The starting design was an antibody Fv modelled against a bacterial Mor transcription activator domain-containing protein.

Target sequence: MRYQKANEILPEELVELIQNYIDGEYVYIPRKQENKRTWGQQTGAREERRLRDRSIYADYVSGICVKLLAERYYLSEKSIQRIVLQEKKSKEKQ

Starting design: VH: EVQLVQSGAEVKKPGESLKISCKGSGYTLDDYSDGWVRQMPGKGLEWMGLILEEMDIEEYSPSFQGQVTISADKSITTAYLQWSSLKASDTAMYYCARNQGEDVPGWSSWGQGTLVTVSS VL: DIVMTQTPLSSPVTLGQPASISCRSSQSLLDLFGRNRLSWLQQRPGQPPRLLIYEASNRTSGVPDRFSGSGAGTDFTLKISRVEAEDVGVYYCMQNVGVPLTFGGGTKVEIK

Predicted starting complex, target first:
């Protein structure tokens, strides 16, 4: 999953309209119904999440604190902590 | 700027226990982690593991899991590396490293090292 | 484990001349944000390691600009444009895309 700057992918007029509701924050824009992934593409989304979680864990092990991970990955600190514990448990079962 | 001071060199016999320390000084940080690296005589660097003090979570390299214990005392900004029973093969230089609130992968602060010599 | 291979093992250099150190990984070090998770450490004689370069090409604070890092994926290079006496030591690459973290075997830079 990649994060992109709104002004790089959206018309300026649309960005200005969006700023009336959300300004200086992050928002998830869901896929359109006609662009939703097929059965095999749902597998791709799970793989993207697994890669993200491994990356979070590798950053944790390299010494990056939970607060900075939350900022970098656009997740709550609780989500980072949960992911780190899940990845640690998963490694121990290997 | 944080300075890491490790405990002094140790000369031990096989089977003895040992606990070495790494104390941070300077500015206190709430979000830091401590890692330990082994360097055997004439050899390169090996990652041993780390402790994330905020979460009190320990992670070990598979090669060191069950061989050492990493712990910390946050009240005195000190991390520890401990063996319950030393082997001659534990003879090495041991470095601690600490990341302190910088978004830099890897450890930005390093201790001076603790030489551990284990001889029969 | 991701294997990190450094060449050369030893790099004797004339003072003021360039040095070039190679690091090759057994798998890609590219992360999800397009960053190459490769660091370079310097260990001067009798001293602890020091972080020089992170994310392949970013110098840490206080590192002279004669040090530069480059490369992507599996092939990385550390260059010293004009070697000075204080640059003598062993240089290690390190990856943090996988666990455990792993280091290259080291490259000794010395003045000939």
């Amino acid at each position: 999953m990649r994060y992109q700057k709104a002004n790089e992918i959206l018309p300026e007029e649309l960005v200005e309209l969006i700023q009336n509701y959300i300004d200086g924050e992050y928002v998830y824009i869901p896929r359109k119904q006609e662009n939703k992934r097929t059965w095999g593409q749902q597998t791709g989304a799970r793989e993207e999440r697994r890669l993200r979680d491994r990356s979070i864990y590798a950053d944790y092990v390299s010494g990056i604190c939970v607060k900075l991970l939350a900022e970098r990955y656009y997740l709550s600190e609780k989500s980072i902590q949960r992911i780190v514990l899940q990845e640690k448990k998963s490694k121990e079962k290997q | 700027e944080v300075q890491l001071v490790q405990s002094g060199a140790e000369v031990k016999k096989p089977g003895e226990s040992l606990k070495i320390s790494c104390k941070g000084s300077g500015y206190t940080l709430d979000d830091y982690s401590d890692g330990w690296v082994r360097q055997m005589p004439g050899k390169g660097l090996e990652w041993m593991g780390l402790i994330l003090e905020e979460m009190d979570i320990e992670e070990y390299s598979p090669s060191f899991q069950g061989q050492v214990t990493i712990s910390a005392d946050k009240s005195i900004t000190t991390a520890y590396l401990q063996w319950s029973s030393l082997k001659a093969s534990d003879t090495a230089m041991y470095y601690c490293a600490r990341n302190q609130g910088e978004d830099v992968p890897g450890w930005s602060s390093w201790g001076q090292g603790t030489l551990v010599t284990v001889s029969s | 484990d991701i294997v990190m291979t450094q060449t050369p093992l030893s790099s004797p250099v004339t003072l003021g001349q360039p040095a070039s150190i190679s690091c090759r990984s057994s798998q890609s070090l590219l992360d999800l944000f397009g960053r190459n998770r490769l660091s370079w450490l310097q260990q001067r004689p009798g001293q602890p390691p020091r972080l020089l370069i992170y994310e392949a090409s970013n110098r840490t604070s206080g590192v002279p600009d004669r040090f530069s890092g480059s490369g992507a994926g599996t092939d990385f290079t550390l260059k010293i444009s004009r070697v000075e006496a204080e640059d003598v030591g062993v240089y290690y690459c390190m990856q943090n895309v996988g666990v455990p973290l792993t280091f290259g075997g080291g490259t000794k830079v010395e003045i000939k």

Structures and outcomes alike were computed, not measured, with each effect inferred by comparing predicted interfaces. Numbering is sequential along each chain; binder residues are marked heavy or light, and all others belong to the target.

The Fv sat across a mostly helical surface. Heavy W47, heavy L50, light V99 and light L101 surrounded V61, while the second heavy-chain loop reached Y60, Q81, L85 and K88. The first light-chain loop faced D59, R72 and Y73, bringing two arginines close to the positive charge of R72.

Trial 1 made the substitution heavy S33->I, at a serine that grazed G63. The variant scored below the starting design. It had no reliable pose, so crowding by the branched side chain is only a guess.

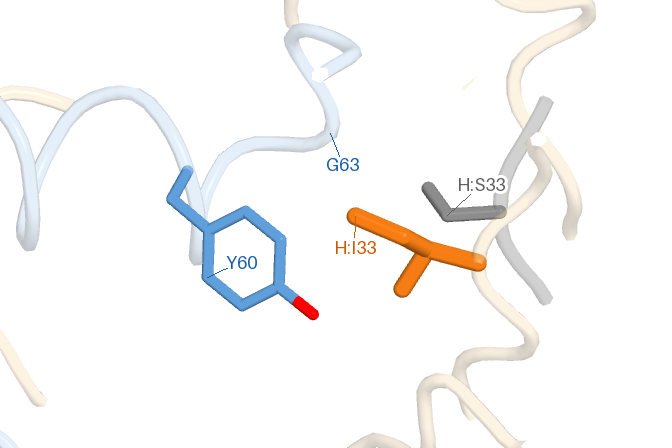
Heavy S33->I near Y60 and G63, with the old side chain gray, the new one orange and target residues blue. Only one of the repeated predictions is pictured each time, with dashes for its possible hydrogen bonds; a bond that most other predictions lack is treated as absent in the text.

Trial 2 combined heavy M55->T/E59->D/W107->L with light R37->T. The methionine had rested on Q81, the glutamate hydrogen-bonded to Y57, the tryptophan skimmed V61 through G63, and the arginine bonded to S55, D59 and Y73. Predicted binding was weaker. No dependable pose emerged, but the smaller replacements may have fallen short of these partners.

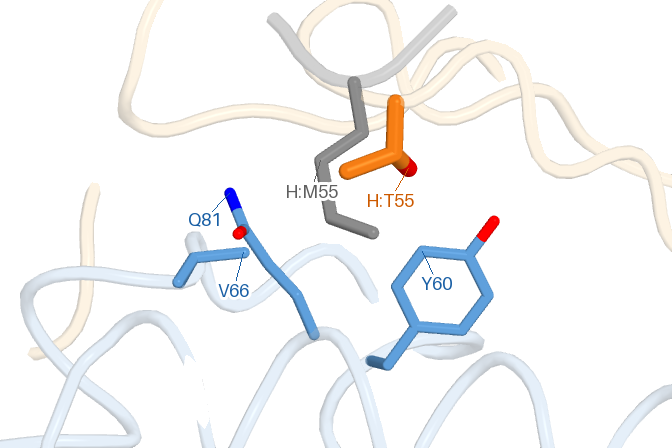
Heavy M55->T overlaid on the earlier pose, with Y60, V66 and Q81.

Trial 3 introduced light D31->N, where the aspartate had only brushed S55. The calculation strongly favored it, and it became the current lead. The asparagine held no steady contact, but heavy G101 and heavy W107 gained hydrogen bonds to the backbones of C65 and S62, while light R37 lost its salt bridge to D59. Removing a negative charge from a loop facing acidic D59 may have let the Fv settle differently.

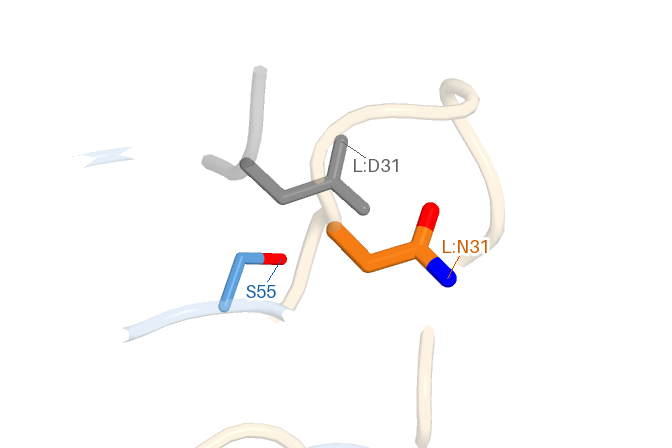
Light D31->N beside S55.

Trial 4 joined heavy E54->F/N99->L to light F33->E/N96->H. In order, the old residues had touched C65 and V66, G63, R72 and Y73, and S62. The variant scored far below the current lead. Heavy F54 lost the glutamate's hydrogen bond to the V66 backbone, and light E33 paired with R72 but approached D59. The lost bond and repulsion between acids may have outweighed the new salt bridge.

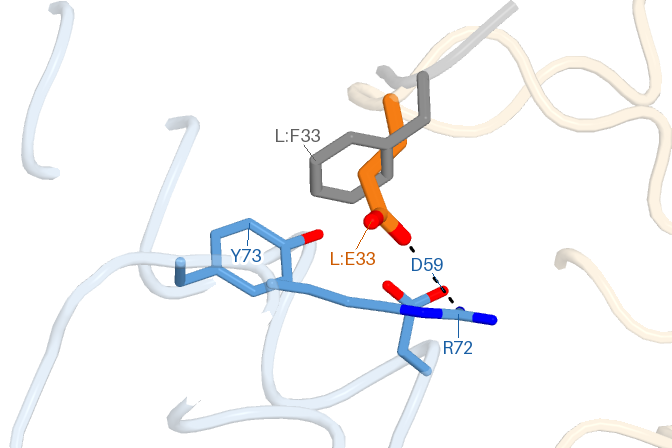
Light F33->E among D59, R72 and Y73.

Trial 5 tested heavy L52->F/E54->D/N99->D with light R35->F. The heavy-chain residues had covered Y60, V61, G63, C65 and V66, and the arginine lay near R72. By the model, binding was much less likely. The variant could not be placed with confidence, leaving the cause unresolved.

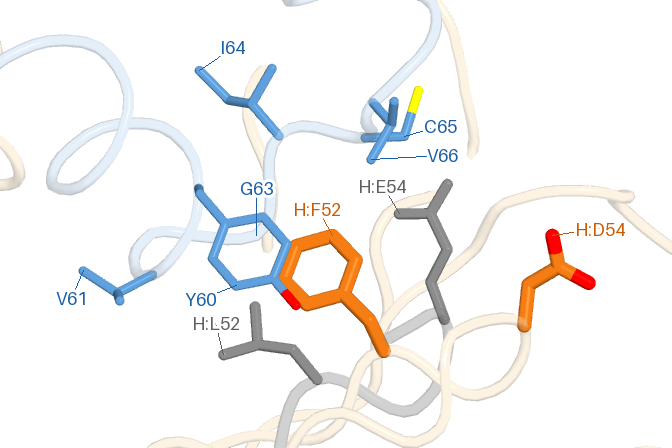
Heavy L52->F/E54->D with Y60, V61, C65 and V66.

Trial 6 made heavy N99->Q/E102->G/D103->K and light F33->R. The first two residues had bordered G63, the aspartate formed a salt bridge with R72, and the phenylalanine lay against R72 and Y73. The calculation disfavored the set. Despite new hydrogen bonds to the target backbone, heavy K103 found no steady partner and light R33 put positive charge beside R72, suggesting a poorer electrostatic match.

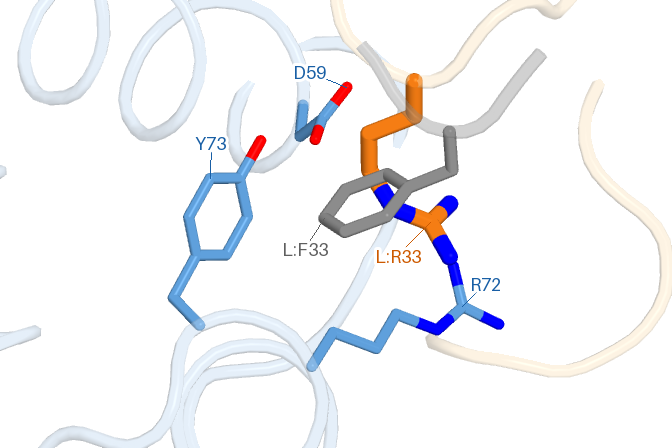
Light F33->R near D59, R72 and Y73.

Trial 7 combined heavy D56->G with light F33->V/R35->Y/V99->P. The aspartate had lacked a steady partner, the phenylalanine and arginine flanked R72, and the valine covered A58 and V61. Predicted binding was stronger, and all four substitutions passed into the current lead. In a shifted pose, the heavy G56 backbone bonded to K88 and light Y35 lay against R72, while light V33 and light P99 kept their predecessors' partners. Relief of repulsion at R72 is plausible, although no substitution was isolated.

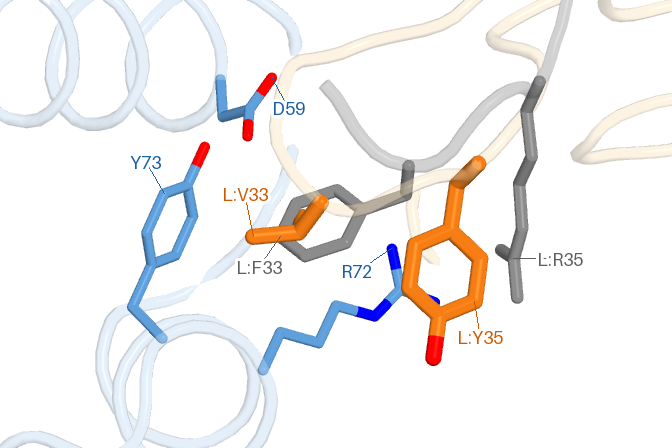
Light F33->V/R35->Y with D59, R72 and Y73.

Trial 8 tried heavy M55->L, at a methionine nestled against Y60, Q81, V84 and L85. It scored level with the current lead and was not kept. Leucine met the same residues, suggesting that either nonpolar side chain could fill this patch.

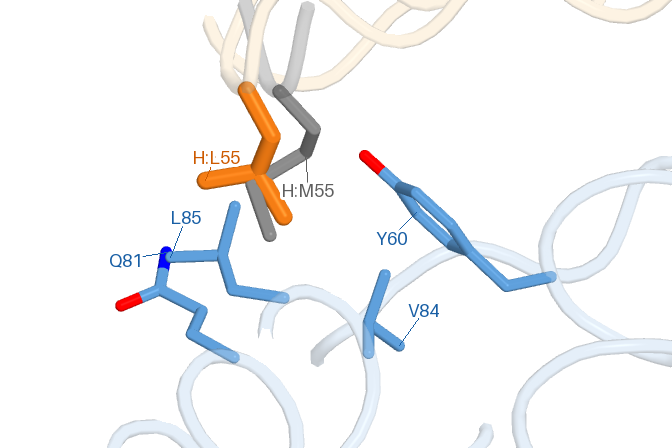
Heavy M55->L against Y60, Q81, V84 and L85.

Trial 9 paired heavy N99->L with light L32->I/Y35->A/P99->L. The asparagine had hydrogen-bonded to the G63 backbone, and the light-chain residues touched R52 and S55, R72, and A58 and V61, respectively. Predicted binding was much weaker. Heavy L99 still met G63 but could not supply the hydrogen bond, and light A35 no longer held R72. Either loss could have contributed.

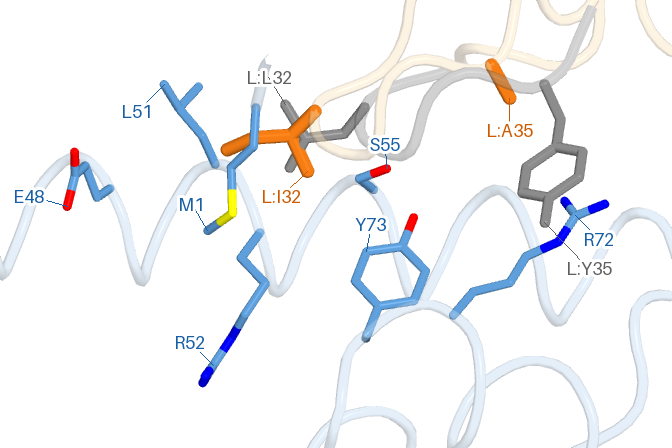
Light L32->I/Y35->A with M1, R52, S55, R72 and Y73.

Trial 10 made heavy L52->N and light V33->T/R37->K/G98->T. The leucine had covered Y60 and V61, the valine R72 and Y73, and the arginine I64, while the glycine backbone bonded to S62. The variant scored below the current lead. Heavy N52 gained a hydrogen bond to Y60, but light K37 left I64 and light T98 lost the S62 bond, probably a poor exchange.

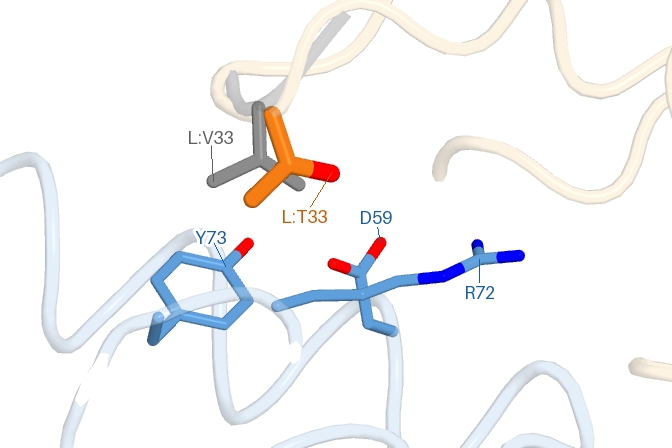
Light V33->T beside D59, R72 and Y73.

Trial 11 combined heavy D103->N, by then without a steady contact, with light N31->K/L32->Q/V33->E. These light-chain residues had bonded to D59 and rested on R52, S55, R72 and Y73. The calculation strongly disfavored the variant. Light K31 formed a salt bridge with D59, but light Q32 disengaged and light E33 lay near that same acid. Lost packing and repulsion may have outweighed the ion pair.

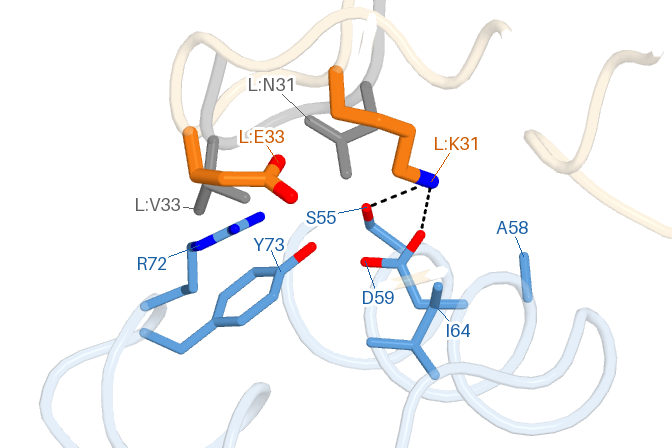
Light N31->K/V33->E with S55, D59, R72 and Y73.

Trial 12 tested heavy E59->R/E102->D with light V33->I/Y35->R. Heavy E59 had engaged Y57, V61 and K91, heavy E102 grazed C65, and both light-chain residues touched R72. The model made binding far less likely. No trustworthy pose resulted, though arginines facing K91 and R72 would be expected to repel them.

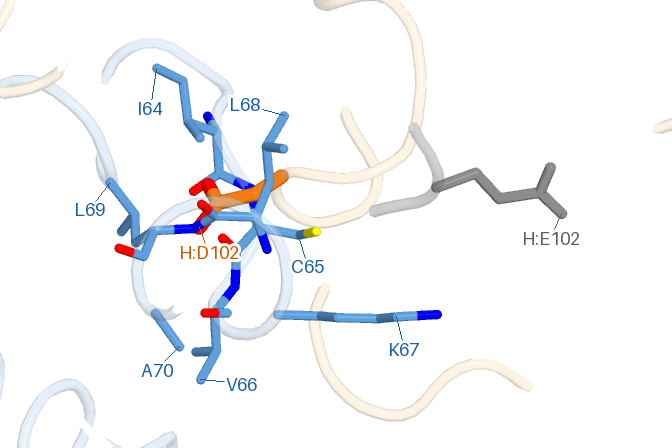
Heavy E102->D overlaid on the earlier pose, with I64 through A70.

Trial 13 introduced heavy G56->A/G106->R and light L32->V/V97->Q. Heavy G56 had bonded to K88 and light L32 lay against R52 and S55; the others made only glancing contacts. The variant scored far below the current lead. The pose moved, heavy R106 pressed on S62 and G63, and heavy A56 lost the K88 bond. Bulk in place of glycine may have displaced the Fv.

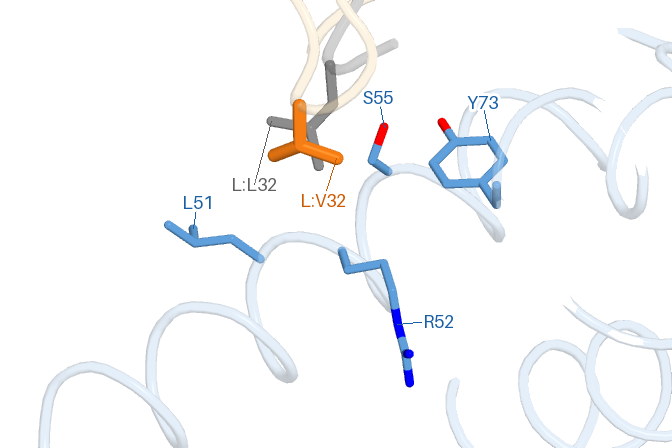
Light L32->V near L51, R52, S55 and Y73.

Trial 14 isolated light R37->K, at the arginine resting on I64 near R72. Predicted binding was much weaker. Lysine gained a salt bridge with D59 but left I64, and light G98 lost its bond to S62. Since the charge was unchanged, arginine's reach and flat guanidinium group probably mattered.

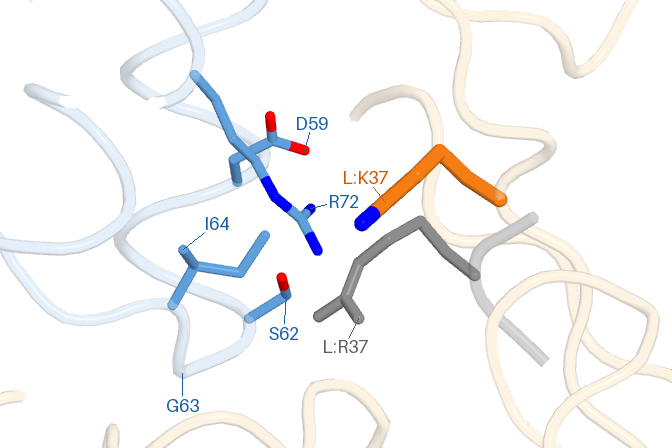
Light R37->K among D59, S62, I64 and R72.

Trial 15 made light Y35->F, removing the hydroxyl from a ring lying against R72. Predicted binding was essentially unchanged, and the current lead kept tyrosine. Phenylalanine preserved the contact, suggesting that the hydroxyl added little.

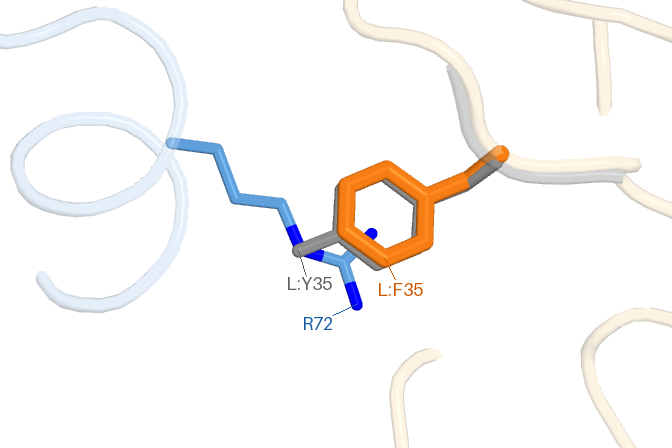
Light Y35->F beside R72.

Trial 16 joined heavy N99->L/G101->K to light V33->Y/L101->N. The asparagine had bonded to G63, the glycine skimmed C65, the valine touched R72 and Y73, and the leucine met S62. The set was strongly disfavored by the calculation. Heavy L99 spread over G63, I64 and C65 without the hydrogen bond, and light Y33 traded R72 for R52. Added nonpolar contact may not have compensated for losing a polar anchor.

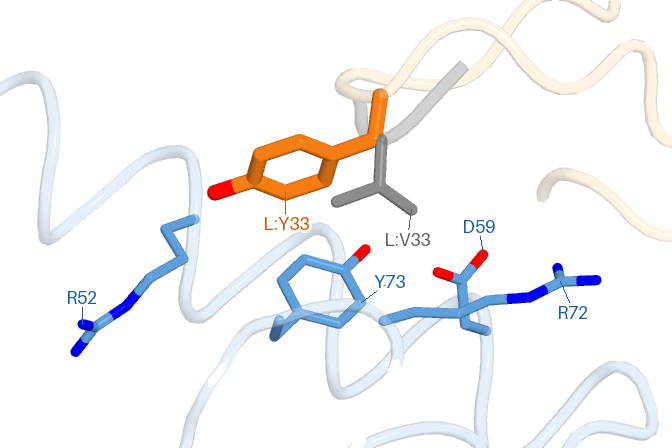
Light V33->Y with R52, D59, R72 and Y73.

Trial 17 combined heavy L52->N/G56->D/E58->I with light N96->L. The leucine had covered Y60 and V61, the glutamate had no steady partner, and the glycine and asparagine backbones bonded to K88 and S62. The variant scored on a par with the current lead and was not adopted. Both backbone bonds survived, heavy N52 bonded to Y60, and heavy D56 paired with K88. The release of C65 and V66 by heavy D31 may have offset these gains.

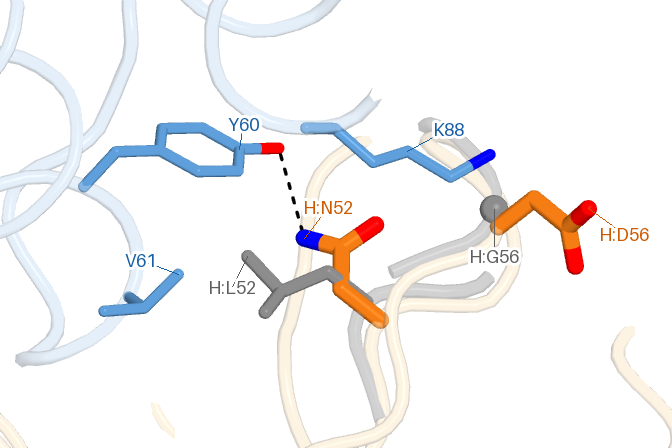
Heavy L52->N/G56->D with Y60, V61 and K88.

The best design overall came from trial 7. It carried heavy D56->G and light D31->N/F33->V/R35->Y/V99->P, and scored far above the start, with moderate confidence in its predicted interface.

Final design: VH: EVQLVQSGAEVKKPGESLKISCKGSGYTLDDYSDGWVRQMPGKGLEWMGLILEEMGIEEYSPSFQGQVTISADKSITTAYLQWSSLKASDTAMYYCARNQGEDVPGWSSWGQGTLVTVSS VL: DIVMTQTPLSSPVTLGQPASISCRSSQSLLNLVGYNRLSWLQQRPGQPPRLLIYEASNRTSGVPDRFSGSGAGTDFTLKISRVEAEDVGVYYCMQNVGPPLTFGGGTKVEIK

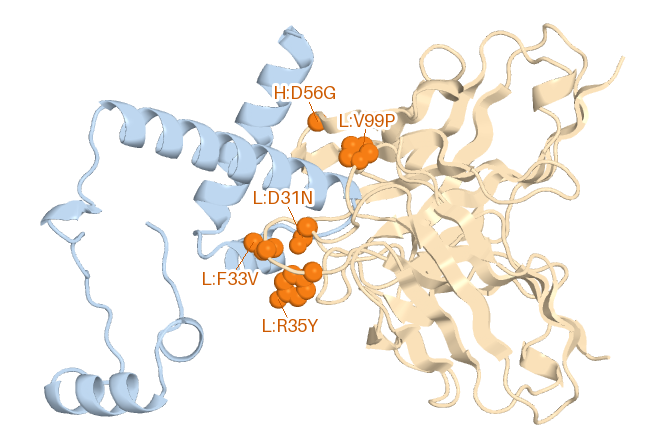
The final complex, with the target pale blue, the binder pale orange and side chains that differ from the start as orange spheres.

Against D59, R72 and Y73, the predictions favored neutral residues: asparagine at light 31, the one substitution that helped in isolation, alongside leucine at light 32, valine at light 33 and an aromatic ring at light 35. The exception was light 37, where arginine against I64 was strongly preferred to lysine. Elsewhere they favored methionine or leucine at heavy 55 against Y60, V84 and L85, and compact nonpolar cover for A58 and V61 at light 99.

The modelled polar anchors were heavy D31 at Y60 and V66, heavy E59 at Y57 and K91, heavy N99 at G63, and backbone bonds from heavy G56 to K88 and from light N96 and light G98 to S62. Although the evidence came from combined substitutions, the predictions argued against replacing heavy N99, charging light 33, reversing the charge at heavy 59 or adding bulk at heavy 106. A new salt bridge was no guarantee of stronger predicted binding when existing packing or hydrogen bonds were lost with it.